# Nanobody recognition of a bacterial dihydrofolate reductase

Target, dihydrofolate reductase from an uncultured bacterium: MIAIVVAMDKNRAIGAENKIPWRIKSDLIRLSRLTRGNVVILGRKSFDSMVWYYDKSGKRMPGAQYIVVTRNSAYKPARDNAQVAHSVQGAIALAQSLGSTICVIGGGSIFDATLPYADVIYLTEVQTSIKDEVDAYFPELDPTEWREVSREHHRKNEQDQYDTEEIVLERV

Starting nanobody (both chains numbered sequentially): QVQLQESGGGLVQAGGSLRLSCAASGNTSSTHVMGWYRQAPGKEREFVAAIRRSGKAYYADSVKGRFTISRDNAKNTVYLQMNSLKPEDTAVYYCASGLGEYWGQGTQVTVSS

A model of the two together, with the target as the first chain:
């Protein structure tokens, strides 16, 4: 089973100026919970950012196994439980050999390539509209292919910039 | 938070059958996917089966053709019918919801030869 885990604004923006354009600790906690013990597929930039974040905290990264998608044959991931794949289809095949629950956590090109294979989307809709130079979007979903199965509103706390809607979509 | 309660484990001879149940209560927002994992002594936890609310099922290769997962959405209950049991199926079986976010306490299944 393949699940996408994504945070986006009201216009599907997932990145601006080569970074995540918000700070929402509640969403990072959700991401950690959803990926814990699972096989995780992500792009190299996203993986390097997670390594930096967890190195600062000293905490163990929550995924059981990471598959880092990059075309760079010399890339060596900074974790013992991480492997490289040079294509999304290669990443999916490798992930399926390692476990049956696969989490895809971005970035934008990874989402685009994995969406046709996804069974479920864990979507955090951040209650803002980024107006600066957006550099990545989550693809538009066909509403005839996807059914909303839950929605919960989350008020921002002192560690969140914005309210969020936590939405789960299932492929029909 | 969801609460998951397993039942139906026990001791069975090889070639026998068992049916596990898992009832979900509390906040059931995560029960759009429910499933089973297992952990044998000295081994890591492994996936067994999962089922979506639509009824679409997924199985580990080691159990395909022997195990059947099903669900009753009205009762928020998932079932695992385990047939042709082997000694290597001996494990604690855990019910899980979502992507494995929430876990039951587990039920022991022991298959004797």
């Amino acid at each position: 089973m393949i699940a996408i885990v994504v945070a986006m604004d009201k216009n599907r923006a997932i990145g601006a100026e080569n970074k995540i354009p918000w700070r929402i600790k509640s969403d990072l906690i959700r991401l950690s919970r959803l990926t814990r013990g699972n096989v995780v597929i992500l792009g190299r930039k996203s993986f390097d950012s997670m390594v930096w974040y967890y190195d600062k905290s000293g905490k163990r990264m929550p995924g059981a196994q990471y598959i880092v998608v990059t075309r760079n044959s010399a890339y060596k991931p900074a974790r013992d439980n991480a492997q490289v794949a040079h294509s999304v289809q290669g990443a999916i095949a490798l992930a399926q050999s390692l476990g049956s629950t696969i989490c895809v956590i971005g970035g934008g090109s990874i989402f685009d390539a994995t969406l046709p294979y996804a069974d479920v989307i864990y979507l955090t809709e951040v209650q803002t509209s980024i107006k600066d130079e957006v550099d990545a979007y989550f693809p538009e979903l066909d509403p005839t292919e996807w059914r909303e199965v839950s929605r919960e509103h989350h008020r921002k706390n002192e560690q969140d910039q914005y309210d969020t809607e936590e939405i789960v979509l299932e492929r029909v | 938070q969801v609460q998951l309660q397993e039942s139906g484990g026990g001791l069975v001879q090889a070639g026998g059958s068992l049916r596990l149940s898992c009832a979900a209560s509390g906040n059931t927002s995560s029960t759009h996917v429910m499933g089973w994992y297992r952990q044998a002594p000295g081994k890591e936890r492994e996936f067994v089966a999962a089922i979506r609310r639509s009824g679409k099922a997924y199985y580990a290769d080691s159990v395909k053709g022997r195990f059947t997962i099903s669900r009753d959405n009205a009762k928020n209950t998932v079932y695992l019918q385990m047939n042709s049991l082997k000694p290597e199926d001996t494990a604690v079986y855990y019910c899980a919801s979502g992507l494995g976010e929430y876990w039951g306490q587990g039920t022991q299944v022991t298959v004797s030869s």

All structures and effects described here were computed, and none was confirmed by experiment.

## Candidate 1

Alanine in place of the nanobody's Asn27 (CDR1), with tyrosine in place of Gly98 (CDR3), sharply decreased predicted affinity. The original residues had only grazed the target's Glu152 and Tyr122, respectively. The variant had no reliable pose, leaving the cause unclear, and the starting design remained the running best.

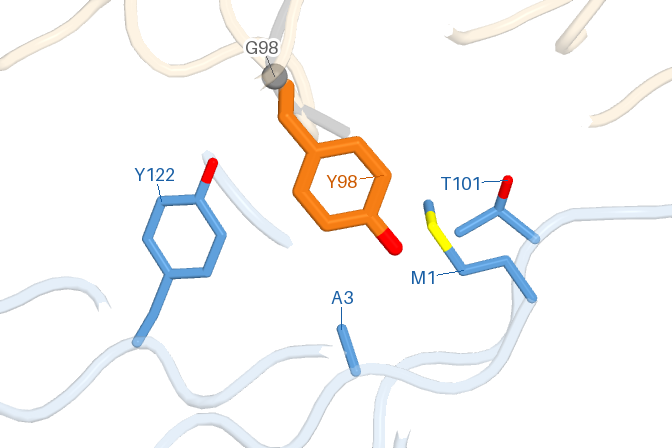
Tyrosine in place of Gly98 near target Met1, Thr101 and Tyr122, with the old side chain gray, the new one orange and target residues blue. Each close-up shows one of several predicted models, with close polar atoms joined by dashes; the text goes by what most predictions agree on, which may be fewer bonds.

## Candidate 2

With tryptophan in place of Arg52 (CDR2) and threonine in place of Leu99 (CDR3), the modelled interaction became much weaker. Arg52 had formed a salt bridge with target Glu170, while Leu99 had nestled against target Ala3, Leu34, Thr101 and Tyr122. No dependable pose emerged, although small, polar threonine seemed ill suited to that largely nonpolar patch.

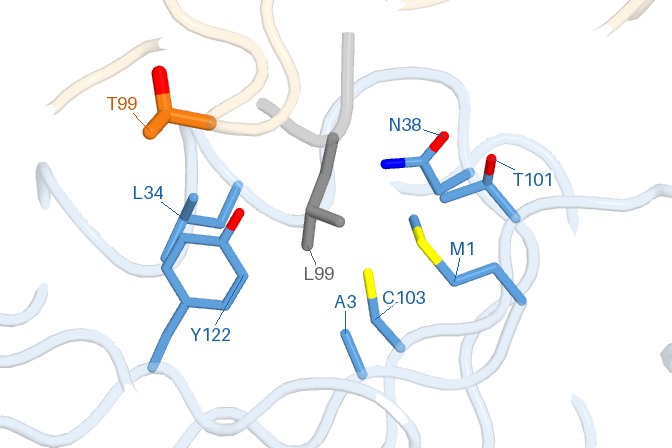
Threonine in place of Leu99, overlaid on the earlier pose near target Ala3, Leu34 and Tyr122.

## Candidate 3

Threonine in place of Ser54 (CDR2) and methionine in place of Leu99 increased predicted affinity. Methionine kept leucine's contacts, including a backbone hydrogen bond to target Asn38, and its longer, flexible chain also reached target Met1. Thr54 only brushed the target. The added packing may have outweighed the loss of Arg52's salt bridge to target Glu170. This became the running best.

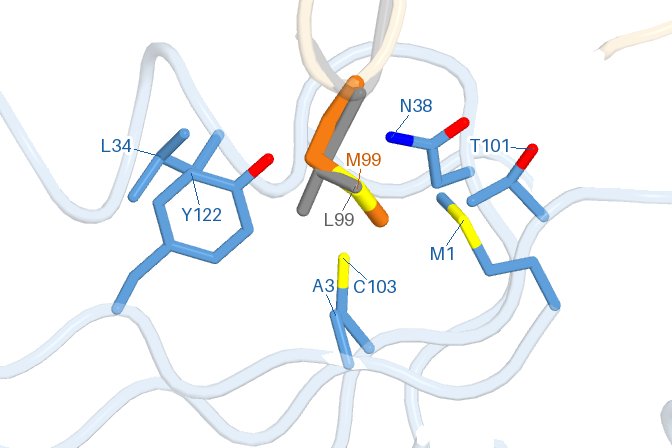
Methionine in place of Leu99 among target Met1, Ala3, Leu34 and Tyr122.

## Candidate 4

Leucine in place of Arg52 and phenylalanine in place of Tyr58, both in CDR2, strengthened the modelled interaction. Arginine, by then paired with target Asp119, gave way to a side chain resting against target Val120 and Glu170. Phe58 retained the ring contacts with target Met1 and Asp119 without tyrosine's hydrogen bond. Nonpolar packing apparently served this region better, and both replacements were kept.

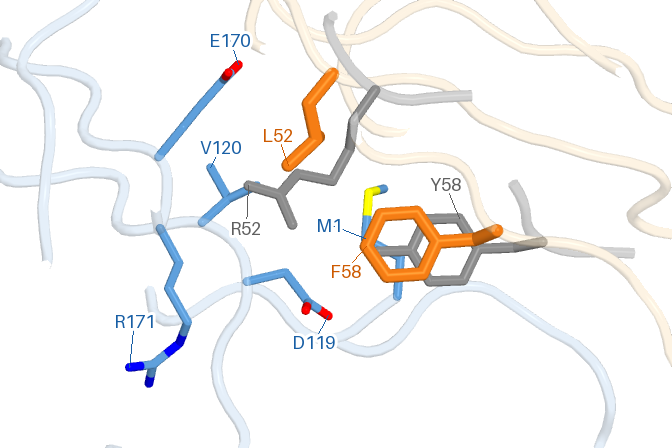
Leucine in place of Arg52 and phenylalanine in place of Tyr58, near target Met1, Asp119, Val120 and Glu170.

## Candidate 5

A candidate with tyrosine in place of His32 and phenylalanine in place of Val33, both in CDR1, was predicted to bind far worse. Tyr32 still touched target Tyr122 but lacked histidine's hydrogen bond to it, and Phe33, like valine, met only target Met1. The larger rings may have shifted the fit, since the nanobody's Met99 also lost its bond to target Asn38.

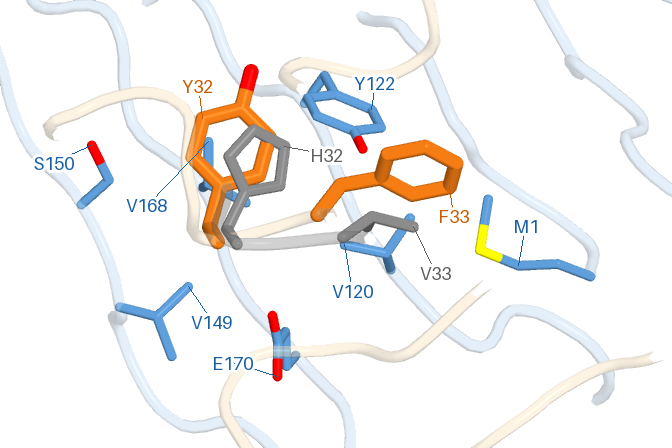
Tyrosine in place of His32 and phenylalanine in place of Val33, near target Met1, Tyr122 and Val168.

## Candidate 6

Predicted affinity increased with threonine in place of Ser29 (CDR1) and isoleucine in place of Arg53 (CDR2). Thr29 leaned on target Glu152, where serine had made no lasting contact. Ile53 preserved a backbone hydrogen bond to target Glu170 and added packing against that residue and target Val149. Either new contact could have helped, and the pair entered the running best.

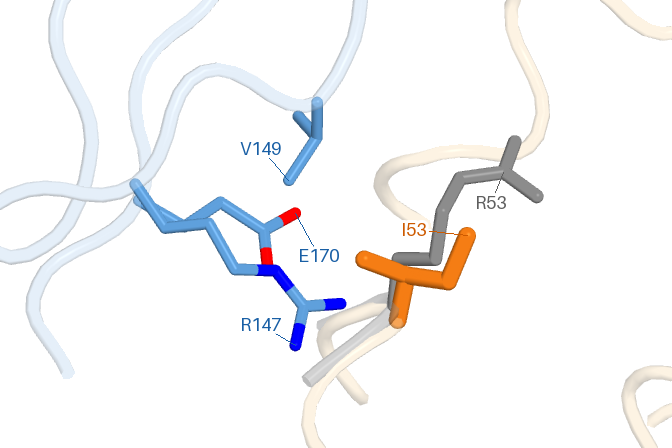
Isoleucine in place of Arg53 beside target Arg147, Val149 and Glu170.

## Candidate 7

Leucine in place of Ile53, together with alanine in place of Gly98, was expected to reduce affinity. Leucine still reached target Val149 but no longer lay against Glu170, suggesting that the position of the side chain's branch mattered. Ala98 found no stable partner. Neither replacement was retained.

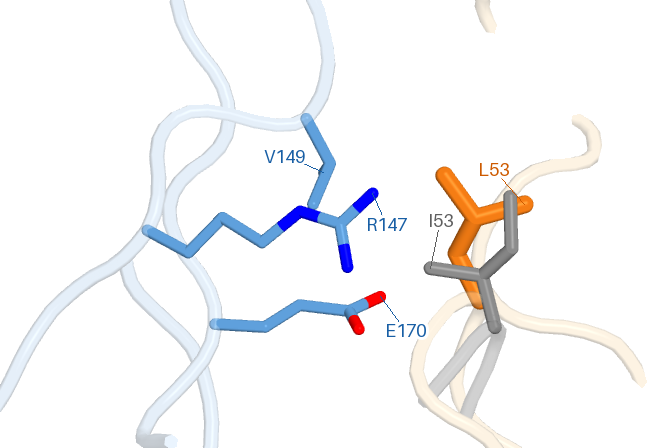
Leucine in place of Ile53 beside target Val149 and Glu170.

## Candidate 8

The modelled interaction weakened greatly with valine in place of Thr29 and arginine in place of Lys56 (CDR2). Arginine maintained lysine's salt bridge to target Asp119, but valine lost the contact with target Glu152. The nanobody's His32 also let go of target Tyr122 and Val168, so a loosened CDR1 was a plausible cause.

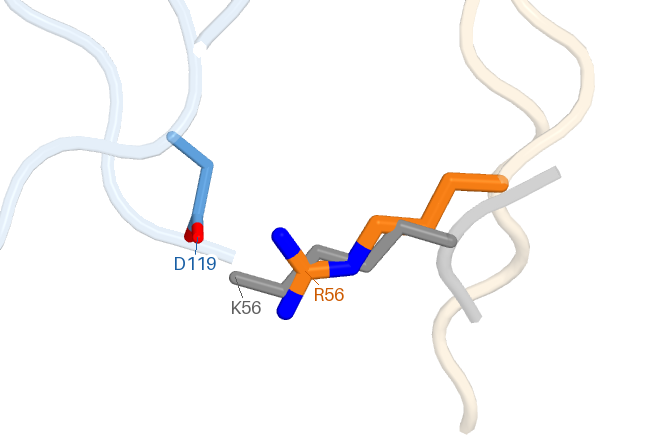
Arginine in place of Lys56 beside target Asp119.

## Candidate 9

Tyrosine in place of Ile53 and isoleucine in place of Gly98 decreased predicted affinity. Tyr53 touched target Val149 but gave up the packing on Glu170. Ile98 reached target Thr101, yet the nanobody's His32 parted from target Tyr122 and its Thr29 from target Glu152. The added bulk seemed to cost more than it contributed.

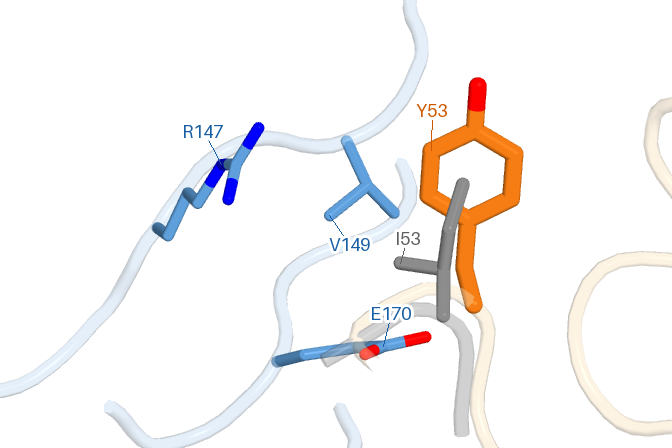
Tyrosine in place of Ile53 near target Arg147, Val149 and Glu170.

## Candidate 10

Phenylalanine in place of His32, combined with leucine in place of Met99, was expected to reduce affinity substantially. Phenylalanine, unable to form histidine's hydrogen bond, left target Tyr122 and Val168 and lay against Val149 and Ser150. Leu99 touched target Thr101 but no longer Met1. Both losses may have contributed.

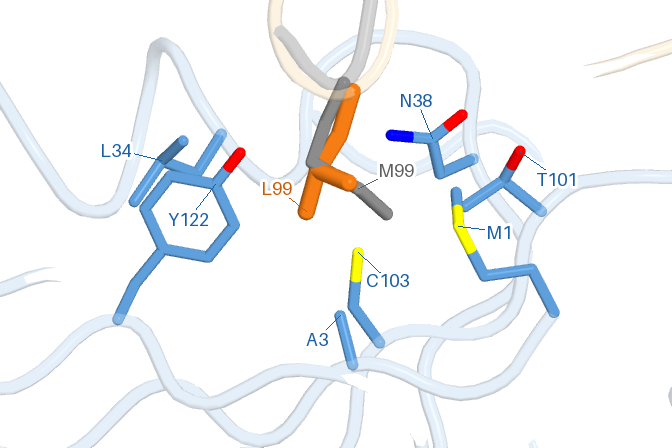
Leucine in place of Met99 among target Met1, Ala3, Leu34 and Tyr122.

## Candidate 11

With threonine in place of Ile53 and methionine in place of Phe58, the nanobody was predicted to bind much worse. Thr53 gained a hydrogen bond to target Glu170 but surrendered the packing there and on Val149. Met58 kept target Met1 and lost Asp119. The new bond evidently could not offset these losses and that of the link between nanobody His32 and target Tyr122.

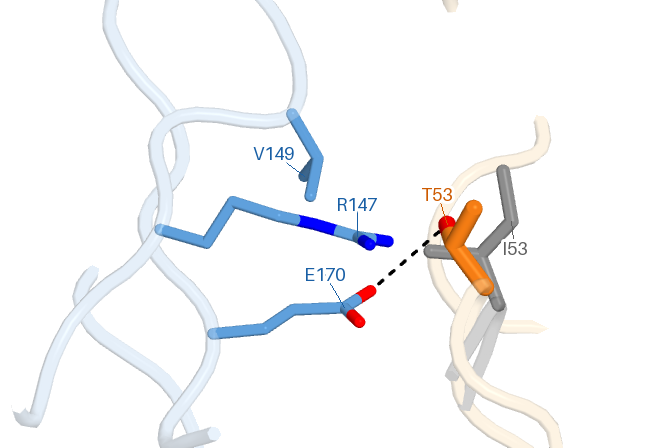
Threonine in place of Ile53 beside target Val149 and Glu170.

## Candidate 12

Serine in place of Val33 and valine in place of Leu52 caused a steep decrease in predicted affinity. Val33 had covered target Met1, and Leu52 had spanned target Val120 and Glu170. Shrinking both may have left too little nonpolar surface, though the absence of a trustworthy pose kept this conjectural.

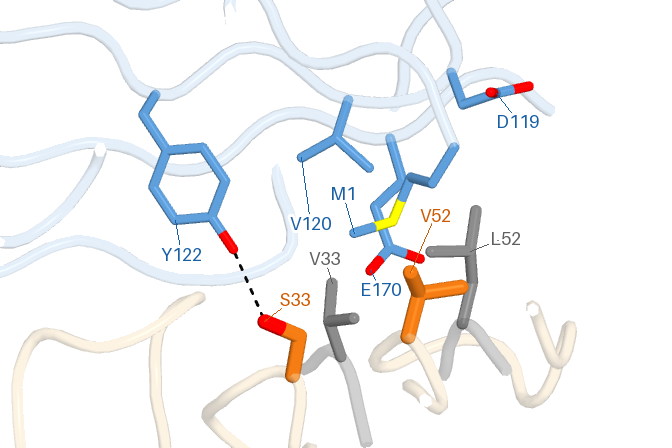
Valine in place of Leu52 and serine in place of Val33, near target Met1, Val120 and Glu170.

## Candidate 13

The modelled interaction was far weaker with tyrosine in place of both Ile53 and Phe58. Tyr53 again lacked isoleucine's packing against target Glu170, while Tyr58 regained a hydrogen bond to target Asp119. These modest contact changes did not explain the size of the decline.

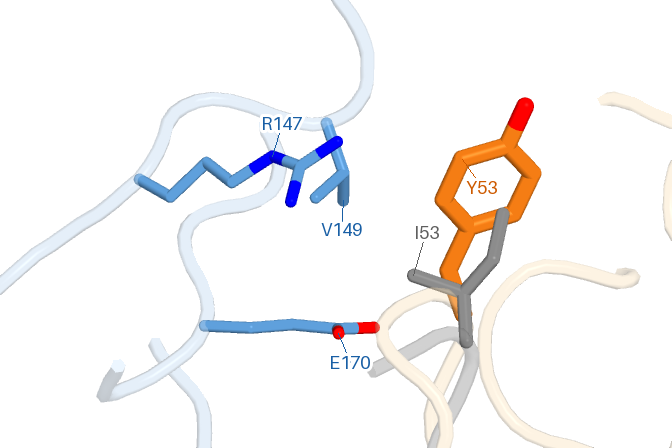
Tyrosine in place of Ile53 beside target Val149 and Glu170.

## Candidate 14

Tyrosine in place of Phe58 and leucine in place of Met99, both reversions, decreased predicted affinity. The hydrogen bond to target Asp119 returned, but position 99 lost target Met1 and the nanobody's Leu52 slipped off target Val120. Once more, an extra polar bond apparently failed to repay lost packing.

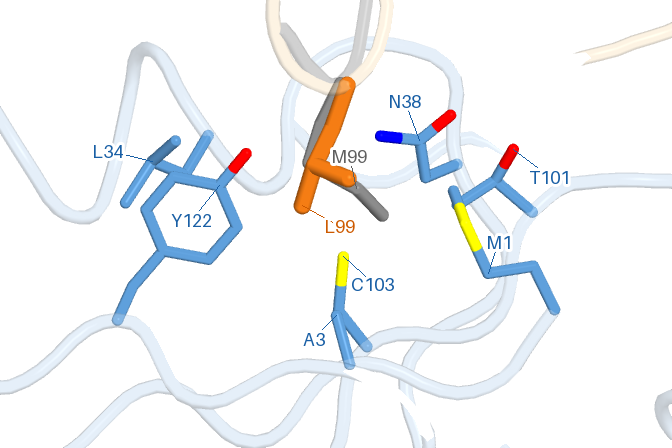
Leucine in place of Met99 near target Met1, Leu34 and Thr101.

## Candidate 15

Arginine in place of Leu52 and serine in place of Thr54 were together expected to reduce affinity greatly. Arg52 formed a salt bridge with target Glu170 and hydrogen bonds to the target backbone, but did not cover Val120. Ser54 lacked the backbone bond to Glu170 that Thr54 had acquired. The nanobody's Ile53 lost its own such bond and its contact with target Val149, suggesting that CDR2 had been unseated.

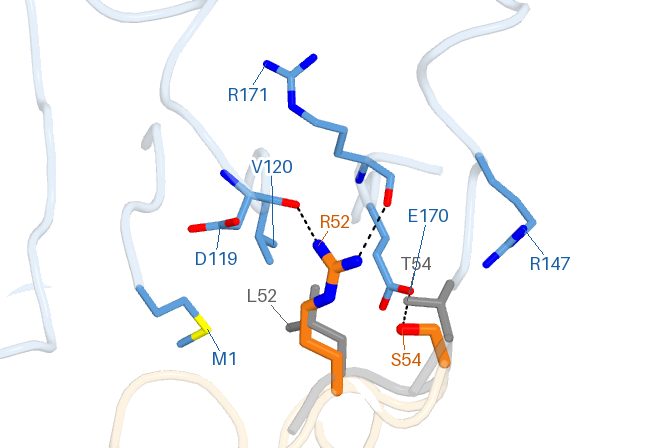
Arginine in place of Leu52 and serine in place of Thr54, near target Asp119, Val120 and Glu170.

## What the predictions favored

Candidate 6 was the overall best: QVQLQESGGGLVQAGGSLRLSCAASGNTTSTHVMGWYRQAPGKEREFVAAILITGKAFYADSVKGRFTISRDNAKNTVYLQMNSLKPEDTAVYYCASGMGEYWGQGTQVTVSS

It carried Thr29, Leu52, Ile53, Thr54, Phe58 and Met99, had a confidently modelled interface, and was predicted to bind far better than the starting design. Because replacements came in pairs, their individual contributions remained inferences.

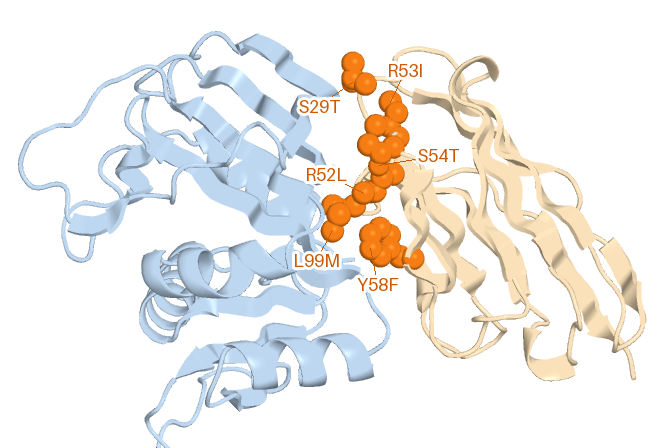
The final complex, with the target pale blue, the nanobody pale orange and side chains differing from the start as orange spheres.

The predictions favored nonpolar cover around target Met1, supplied by the nanobody's Val33, Ala50, Phe58 and flexible Met99, which also reached target Ala3, Leu34 and Tyr122. In CDR2, they favored aliphatic Leu52 against target Val120 and branched Ile53 against target Val149, with backbone bonds from Ile53 and Thr54 to target Glu170.

The favored design also kept specific polar partners: His32 hydrogen-bonded to target Tyr122, Thr29 rested on target Glu152, and Lys56 and Glu101 formed salt bridges with target Asp119 and Arg33, respectively.

Predicted affinity decreased in every candidate that replaced His32, Val33 or Ile53, or enlarged Gly98. Trading close packing for extra hydrogen bonds or salt bridges at positions 52, 53 and 58 was likewise disfavored, even beside the target's acidic residues.